The starting design is a nanobody that sits against the immunity protein Imm1 from Actinokineospora alba, touching it with all three CDR loops. Every structure described here is a prediction, and every change in binding is a computer model's assessment rather than a measurement.

Target sequence: MHVLTTTAPFGATLRTTDGGGVASELVVGIHDNRGALYYSDDTGSWYTHGPTPDDHGPVYAEVDFPDHSEIPAADIRAALTEYVHKQARPIGVTWKQDPFAG

Starting nanobody sequence: EVQLVESGGGLVQAGDSLRLSCTASGRTSEIYIMAWFRQAPGKEREFVSVIRLRRGRTDYADSVRGRFSISADSAKNTVYLQMNSLKPEDTAVYYCAVVPGPVIDQSEYLRRVAHWGQGTQVTVSS

Predicted structure:
């Protein structure tokens, strides 16, 4: 089952690696036409910043994401493609830096 | 920055109960996940329990499930670990931790920890 096109909730972690191990990580959650992303590397962590001001910690496949992180699933699919190809934080979505990952 | 202070450790006998506390201070307003880990002498630090503060969802390592219970008092920025039916193999330094983002698998919590407490010793004699 290719989970990015299903109506069931989906969560996954994607990673890039280099000679020192894991270089970056992207946690994705998707349900229906909505989802969220959380990106981290050795410089910090970021999560998507969506237009829904009252999304109180959206949950996808039982994984909690930060408040206000929900964006359209189409944007998530585009960002995942970018991440795989560029092995860097996607620039096609709006991000907010997580102050606690620091 | 965030500081975590554990308390409540001590020496107890097998079968006893003990309650640990962890109080967070500093920049606490966006803490979503708090967890307990432990490290026995000569062993690697291991996951014990987690609480997701937004909805109060909890999870536990298999070795403690049914004996330990994690809870939170958000007004006090404090997380508790109630440890019942303690066994000598529970002897360890117990650490409170903050995990900053979403975590899919239990095995990922250790790698994702952003802030650690200094630890509190729990010793369970037979």
């Amino acid at each position: 089952m290719h989970v990015l096109t299903t109506t069931a909730p989906f969560g996954a972690t994607l990673r890039t690696t280099d000679g020192g191990g894991v270089a970056s990580e992207l946690v994705v959650g998707i349900h229906d036409n909505r989802g969220a992303l959380y990106y981290s590397d050795d410089t910090g962590s970021w999560y998507t910043h969506g237009p829904t001001p009252d999304d109180h910690g959206p949950v996808y496949a039982e994984v909690d994401f930060p408040d206000h992180s929900e964006i359209p699933a189409a944007d998530i699919r585009a960002a995942l493609t970018e991440y795989v190809h560029k092995q860097a934080r996607p620039i096609g979505v709006t991000w907010k830096q997580d102050p606690f990952a620091g | 920055e965030v500081q975590l202070v554990e308390s409540g450790g001590g020496l107890v006998q097998a079968g006893d109960s003990l309650r640990l506390s962890c109080t967070a201070s500093g920049r606490t307003s966006e803490i979503y996940i708090m967890a307990w880990f432990r490290q026995a002498p000569g062993k690697e630090r291991e996951f014990v329990s987690v609480i997701r503060l937004r909805r109060g969802r909890t999870d536990y390592a298999d070795s403690v499930r049914g004996r330990f219970s994690i809870s939170a008092d958000s007004a006090k920025n404090t997380v508790y670990l109630q440890m019942n039916s303690l066994k000598p193999e529970d002897t360890a330094v117990y650490y409170c931790a903050v995990v900053p983002g979403p975590v899919i698998d239990q095995s990922e919590y250790l790698r994702r920890v952003a802030h650690w407490g200094q630890g509190t010793q729990v010793t369970v004699s037979s």

Residues are numbered sequentially along each chain, without an antibody numbering scheme. CDR1 and framework Val2 gather around target Phe100, with binder Glu30 forming a salt bridge to target Lys96 and binder Tyr32 resting on target Pro66. The arginines of CDR2 face an acidic target loop carrying Glu62, Asp64 and Asp67. CDR3 places Pro102 against target Val27, Tyr38 and Phe65, while its Glu108, Arg111 and Arg112 meet target Arg15 and Glu25.

The first step changes Pro100 to Ser and Ile104 to Val, both in CDR3, and the design ranks higher. Pro100 packs on target Phe100 and Ala101; serine keeps the Phe100 contact and adds a hydrogen bond to target Asp98, which proline cannot donate. Ile104 touches target Gly11, Ala12, Val27 and Val63, whereas the shorter valine keeps only Val63. The new hydrogen bond may explain the gain, but the edits are not tested separately. Both are carried forward.

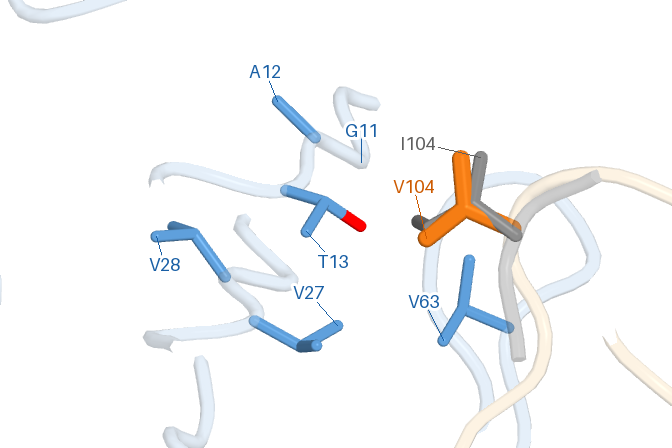
Ile104 to Val near target Gly11, Ala12, Val27 and Val63, with the old side chain gray, the new one orange and target residues blue. Only one of the repeated predictions is pictured each time, with dashes for its possible hydrogen bonds; only those that persist from model to model count as bonds in the text.

Changing Glu30 to Trp in CDR1 is predicted to impair binding. Glutamate packs on target Pro99 and Phe100, and tryptophan keeps both and also reaches target Pro66. However, binder Ile31 loses target Phe100, and the polar contacts of CDR2 rearrange. The bulky ring may displace its neighbors, and it removes a negative charge near target Lys96. The edit is dropped.

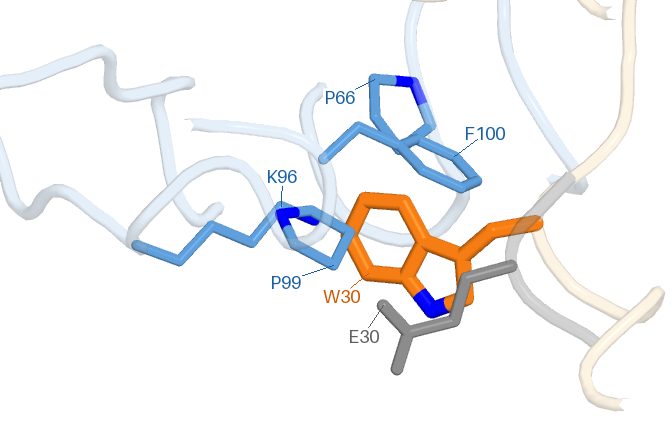
Glu30 to Trp beside target Pro66, Lys96, Pro99 and Phe100.

With Val103 changed to Asp in CDR3, the design ranks lower than the best design so far. Either side chain only grazes target Glu62 and Val63, though binder Arg112 now loses its packing on target Tyr38. A carboxylate close to an acidic loop is a plausible liability, and valine stays.

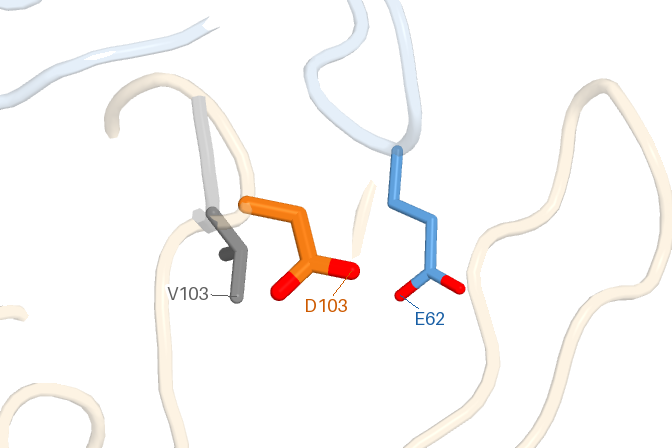
Val103 to Asp next to target Glu62.

Pro102 to Tyr, also in CDR3, gives a far poorer predicted binder. Proline nestles against target Val27, Tyr38 and Phe65, while the tyrosine variant cannot be placed reliably on the target. This hydrophobic site probably suits a compact ring, and proline may also hold the loop in shape. It is retained.

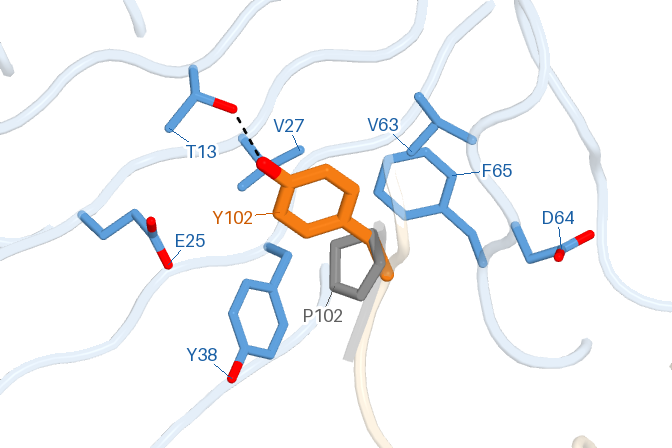
Pro102 to Tyr among target residues including Val27, Tyr38 and Phe65.

Replacing Arg55 with Ser in CDR2 is expected to hurt. Arginine packs on target His56 and Val59 and hydrogen bonds to the backbone of target Gly57. Serine merely brushes Val59, and binder Arg57 loses its salt bridge to target Asp64. The short side chain apparently cannot reach along this loop, so arginine remains.

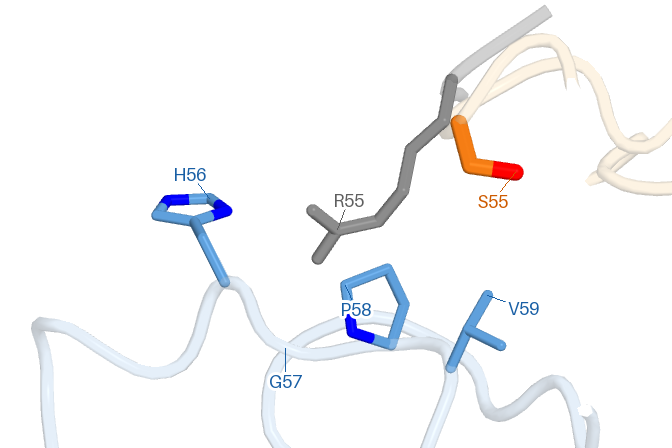
Arg55 to Ser alongside target His56, Gly57, Pro58 and Val59.

The next step, Ile31 to Leu in CDR1, is predicted to improve binding. Both isomers pack on target Phe100, an aromatic surface suited to a hydrophobic partner. Binder Glu30 loses its contact with target Pro99, and binder His115 its packing on target Phe100, so the contacts do not explain the gain. Leucine is carried forward.

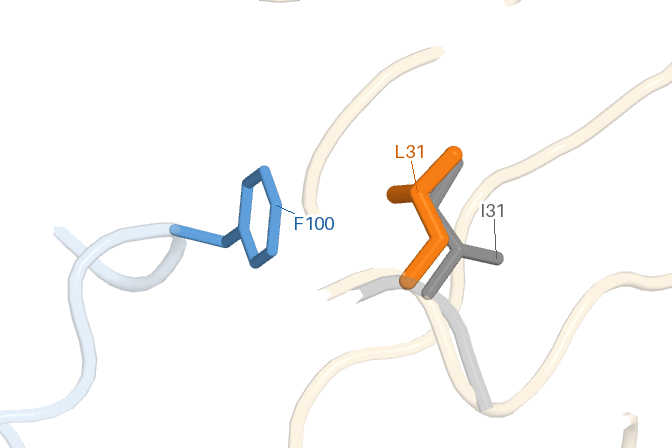
Ile31 to Leu against target Phe100.

Returning Leu31 to Ile while changing Arg52 to Gly in CDR2 and Asp105 to Leu in CDR3 yields a better predicted binder. Position 31 still packs on target Phe100. Glycine gives up the packing and salt bridge of Arg52 with target Asp64, but binder Ile33 now packs there, and binder Glu30 regains target Pro99. Neither residue at position 105 makes steady contact. Removing the arginine may make room for CDR1, and removing the aspartate may suit an acidic target, but no edit can be credited alone. All three are kept.

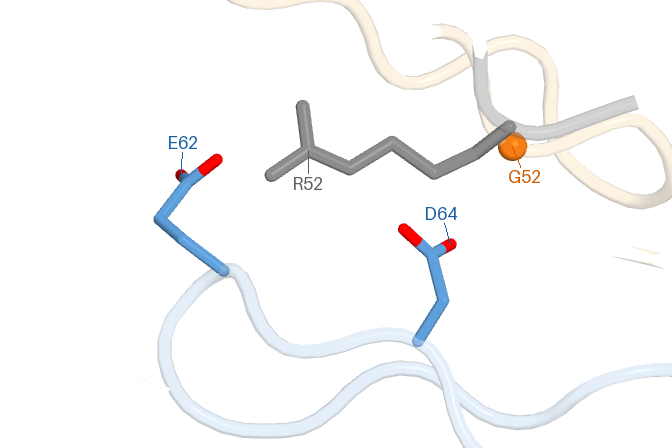
Arg52 to Gly near target Glu62 and Asp64.

Shortening Ile33 to Val in CDR1 ranks far lower. Isoleucine packs on target Asp64, whereas valine has no lasting contact with the target. The salt bridge from binder Glu30 to target Lys96 and the hydrogen bond from binder Arg55 to target Gly57 also disappear. One extra carbon seems to help seat both loops, and isoleucine stays.

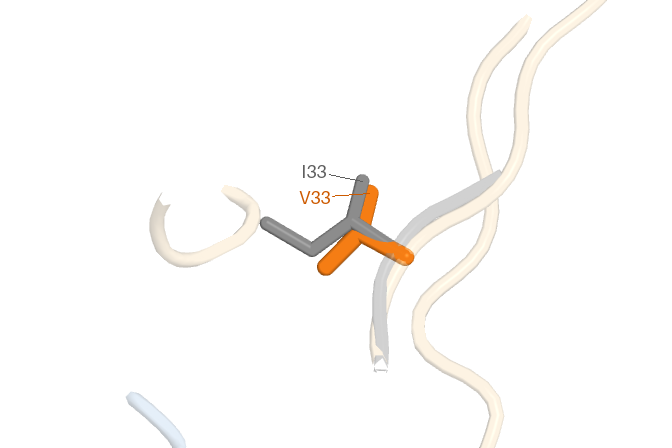
Ile33 to Val, with the old binder laid onto the new pose and no target residue close enough to draw.

Gly101 to Asp together with Val103 to Leu, both in CDR3, is predicted to bind much worse. The original residues make only glancing contacts, glycine with target Tyr38 and Asp98 and valine with target Val63. The variant has no dependable pose. Aspartate could repel target Asp98 or restrict the loop where glycine lets it bend, though leucine may contribute too. Neither is adopted.

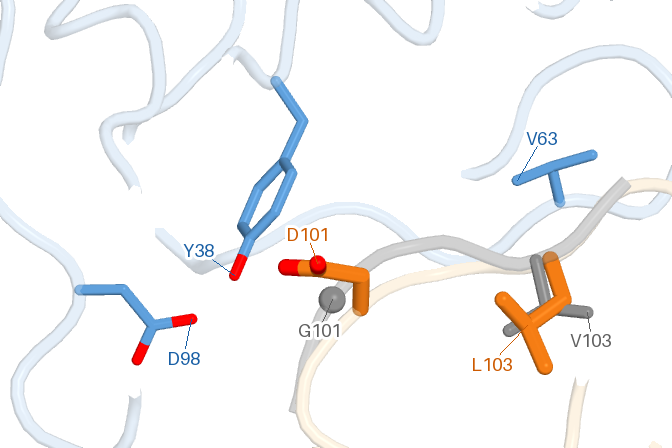
Gly101 to Asp and Val103 to Leu, laid onto the earlier design's pose near target Tyr38, Val63 and Asp98.

A step combining Arg27 to Lys in CDR1, Arg55 to Lys in CDR2 and Pro102 to Asp in CDR3 is expected to hurt badly. Beforehand, Arg27 skims target Pro99 and Phe100, Arg55 hydrogen bonds to the backbone of target His56 and Gly57, and Pro102 fills its hydrophobic site. Afterward, the model finds no convincing arrangement. The lysines preserve charge, so a carboxylate against target Val27 and Phe65 is the likeliest cause, although it is not isolated. The set is discarded.

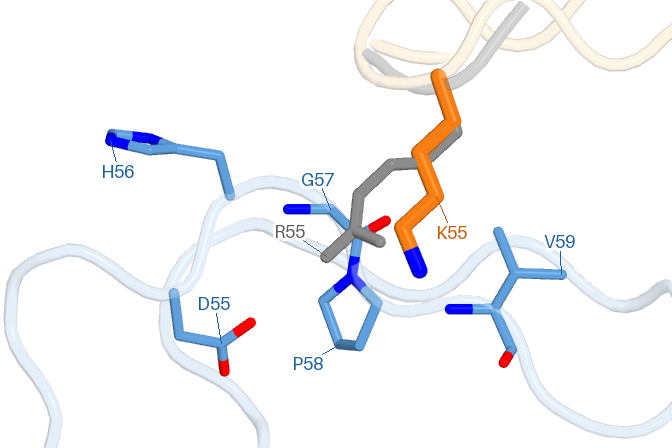
Arg55 to Lys, laid onto the earlier design's pose beside the target loop from Asp55 to Val59.

The design with Ile31 to Leu, Arg57 to Lys and Ser100 to Asn, one edit in each CDR, ranks far lower. Leucine still packs on target Phe100, and asparagine keeps the hydrogen bond to target Asp98. Arg57, however, packs on target Glu62, hydrogen bonds to its backbone and pairs with target Asp64, while lysine hardly reaches Glu62. Binder Glu30 and Ile33 lose contacts too. Charge alone may be no substitute for arginine's broad hydrogen-bonding group, though the edits share the outcome. None is kept.

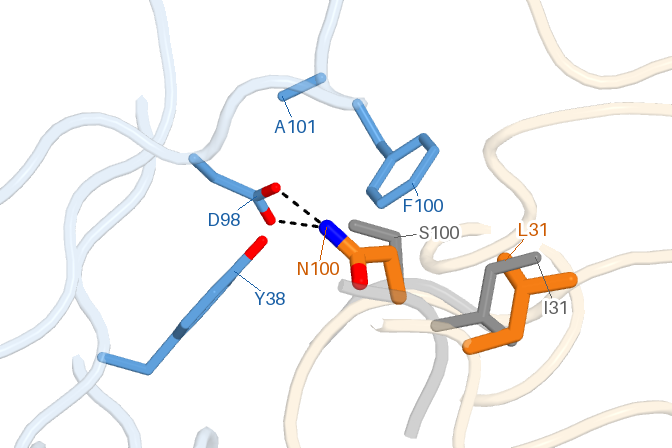
Ser100 to Asn and Ile31 to Leu, with target Tyr38, Asp98, Phe100 and Ala101.

Changing Gly52 back to Arg and Pro102 to Asn is predicted to impair binding severely. Glycine lies at the edge of target Asp64 and proline packs on target Val27, Tyr38 and Phe65; the variant's placement is too uncertain to assign contacts. Earlier designs dock with Arg52, which points toward the polar amide at a hydrophobic site as the larger problem. Both edits are dropped.

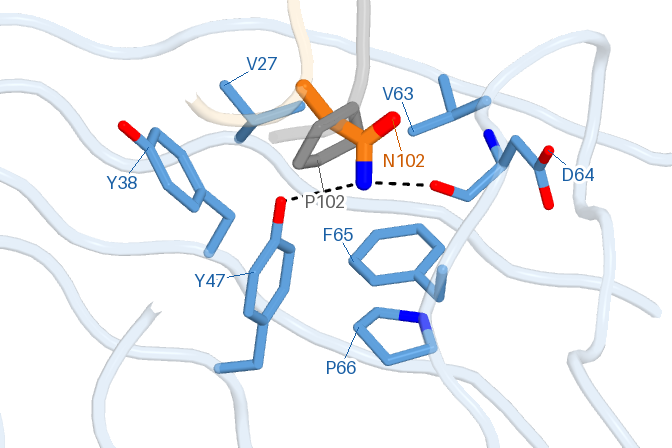
Pro102 to Asn amid target residues including Val27, Tyr38 and Phe65.

Tyr32 to Asp in CDR1 makes a much poorer predicted binder. The tyrosine lies across target Asp64, Phe65 and Pro66, where aspartate holds no steady contact. Binder Val2 and Ile31 also lose target Phe100, and binder Glu30 loses target Lys96. The ring probably anchors CDR1, a job that a short acid facing an acidic loop cannot do. Tyrosine is retained.

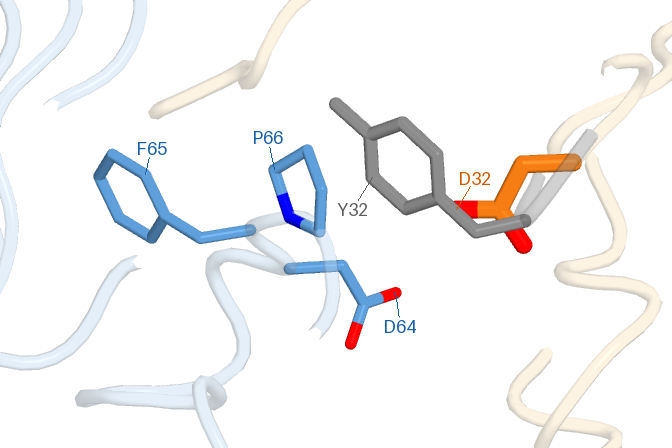
Tyr32 to Asp opposite target Asp64, Phe65 and Pro66.

Pairing Tyr32 to Thr with Gly101 to Arg is also predicted to bind far worse. Threonine loses the ring's packing on target Asp64, Phe65 and Pro66. Arginine, replacing a glycine with little contact, takes over that surface and forms salt bridges with target Asp64 and Asp67. Yet binder Val2 and Glu30 again lose contacts, suggesting that the new charge pairs do not replace tyrosine's support of CDR1. The pair is set aside.

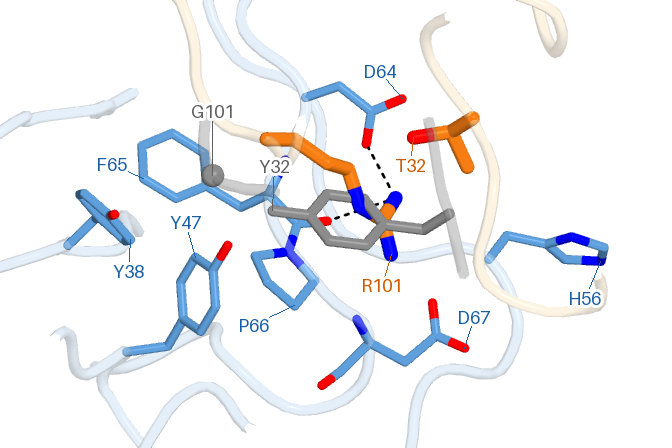
Gly101 to Arg and Tyr32 to Thr near target Tyr38, Asp64, Phe65, Pro66 and Asp67.

Arg57 to Met in CDR2 with Arg111 to Tyr in CDR3 ranks far below the best design so far. Arg57 engages target Glu62 and Asp64, and Arg111 pairs with target Glu25 despite lying near the like charge of target Arg15. With neutral replacements, no trustworthy pose emerges. Losing positive charge at both acidic patches is a reasonable explanation, and both arginines stay.

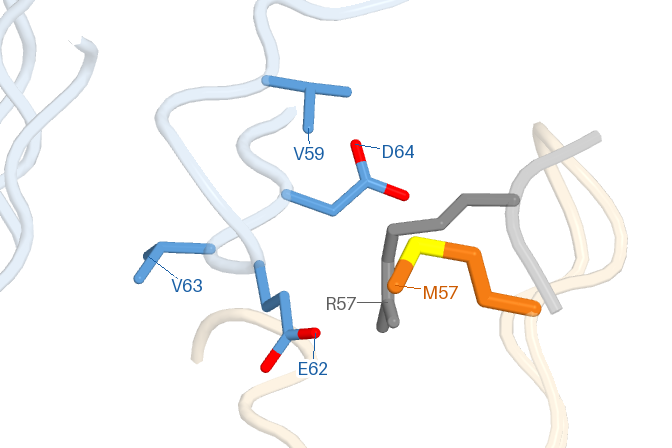
Arg57 to Met near target Val59, Glu62, Val63 and Asp64.

Changing Tyr32 to Arg, Ser100 to Thr and Pro102 to Ile is expected to hurt greatly. The original residues respectively cover target Asp64 to Pro66, hydrogen bond to target Asp98 and pack on target Val27, Tyr38 and Phe65. The variant cannot be docked with confidence. Threonine keeps a hydroxyl and isoleucine is hydrophobic, but removing both rings probably costs too much shape complementarity. None of the edits is carried forward.

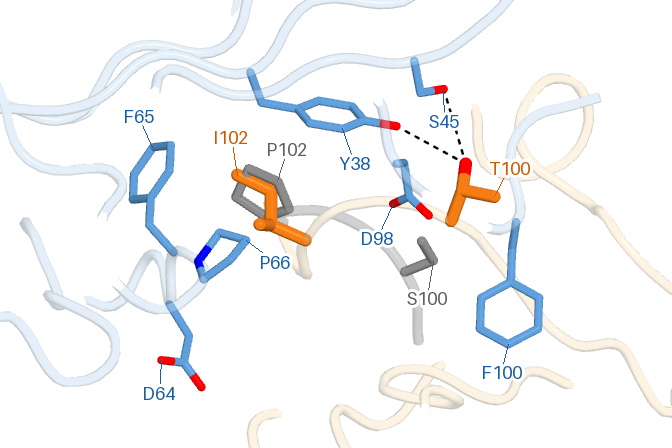
Pro102 to Ile and Ser100 to Thr, with target residues including Tyr38, Phe65, Asp98 and Phe100.

With Arg27 and Arg55 both changed to Gly, the design is predicted to bind worse. Position 27 makes only marginal contact with target Phe100 either way. Gly55 loses the backbone hydrogen bonds to target His56 and Gly57 and the packing on target Val59, and binder Arg54 slips off target His56. As with serine, lost reach at position 55 is the likely cause. The arginines remain.

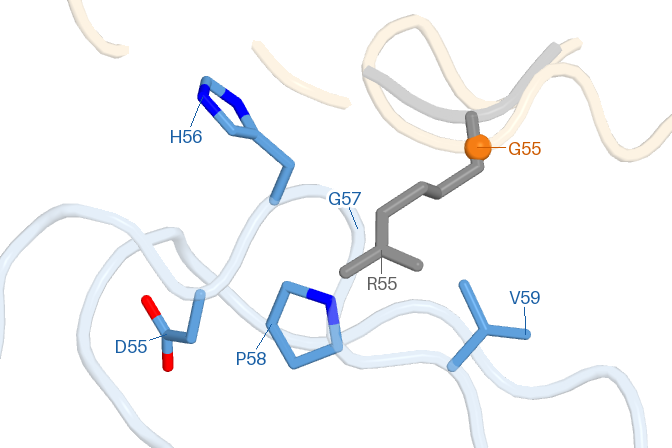
Arg55 to Gly beside the target loop from Asp55 to Val59.

Gly52 to Arg combined with Arg55 to Tyr ranks lower. Arg52 restores the packing and salt bridge with target Asp64 that glycine lacks. Tyrosine keeps Arg55's contacts with target Gly57 and Val59 but not the hydrogen bond to target His56. Binder Ile33 loses target Asp64, consistent with Arg52 competing for that spot, and binder Glu30 loses target Lys96. Neither edit is kept.

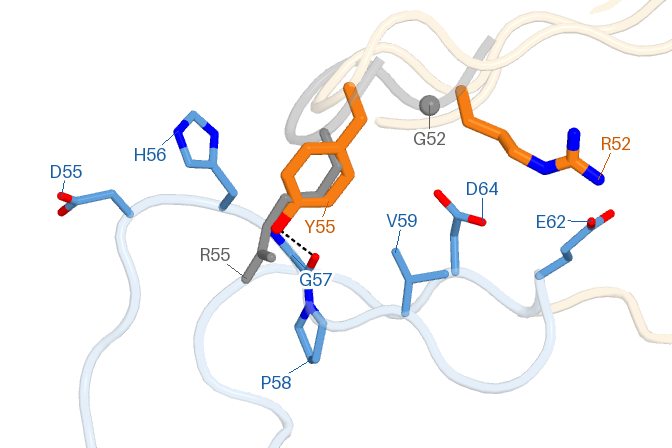
Arg55 to Tyr and Gly52 to Arg near target His56, Gly57, Val59, Glu62 and Asp64.

The best design overall comes from the seventh step and differs from the start by Arg52 to Gly, Pro100 to Ser, Ile104 to Val and Asp105 to Leu. It ranks far higher than the starting design, and its interface is predicted with confidence.

Final nanobody sequence: EVQLVESGGGLVQAGDSLRLSCTASGRTSEIYIMAWFRQAPGKEREFVSVIGLRRGRTDYADSVRGRFSISADSAKNTVYLQMNSLKPEDTAVYYCAVVSGPVVLQSEYLRRVAHWGQGTQVTVSS

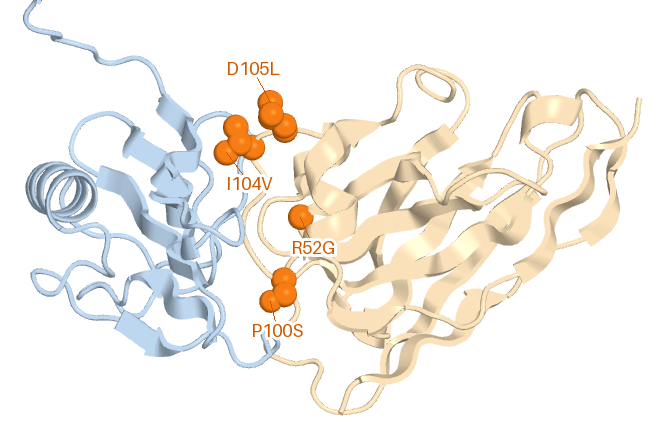
The final complex, with the target pale blue, the binder pale orange and side chains that differ from the start as orange spheres.

The predictions favor a binder that combines close-fitting hydrophobic residues with well-placed arginines. Compact Pro102 suits the site formed by target Val27, Tyr38 and Phe65, aromatic Tyr32 covers target Asp64 to Pro66, and Ile33 has the length to reach target Asp64. Target Phe100 takes isoleucine or leucine at binder position 31, with Glu30 alongside to pair with target Lys96. Binder Arg54, Arg55 and Arg57 supply charge and hydrogen bonds along the target loop from His56 to Asp67, while Arg111 and Arg112 meet target Glu25 and Glu108 meets target Arg15. Small residues at binder positions 52, 100 and 101, including a serine that hydrogen bonds to target Asp98, are favored, though only on evidence from combined edits.

The predictions argue against replacing binder Pro102 or Tyr32, shortening Ile33 or Arg55, putting tryptophan at position 30, and adding acidic side chains near the target's acidic loop. An extra salt bridge does not appear worthwhile when it comes at the expense of the CDR1 contacts.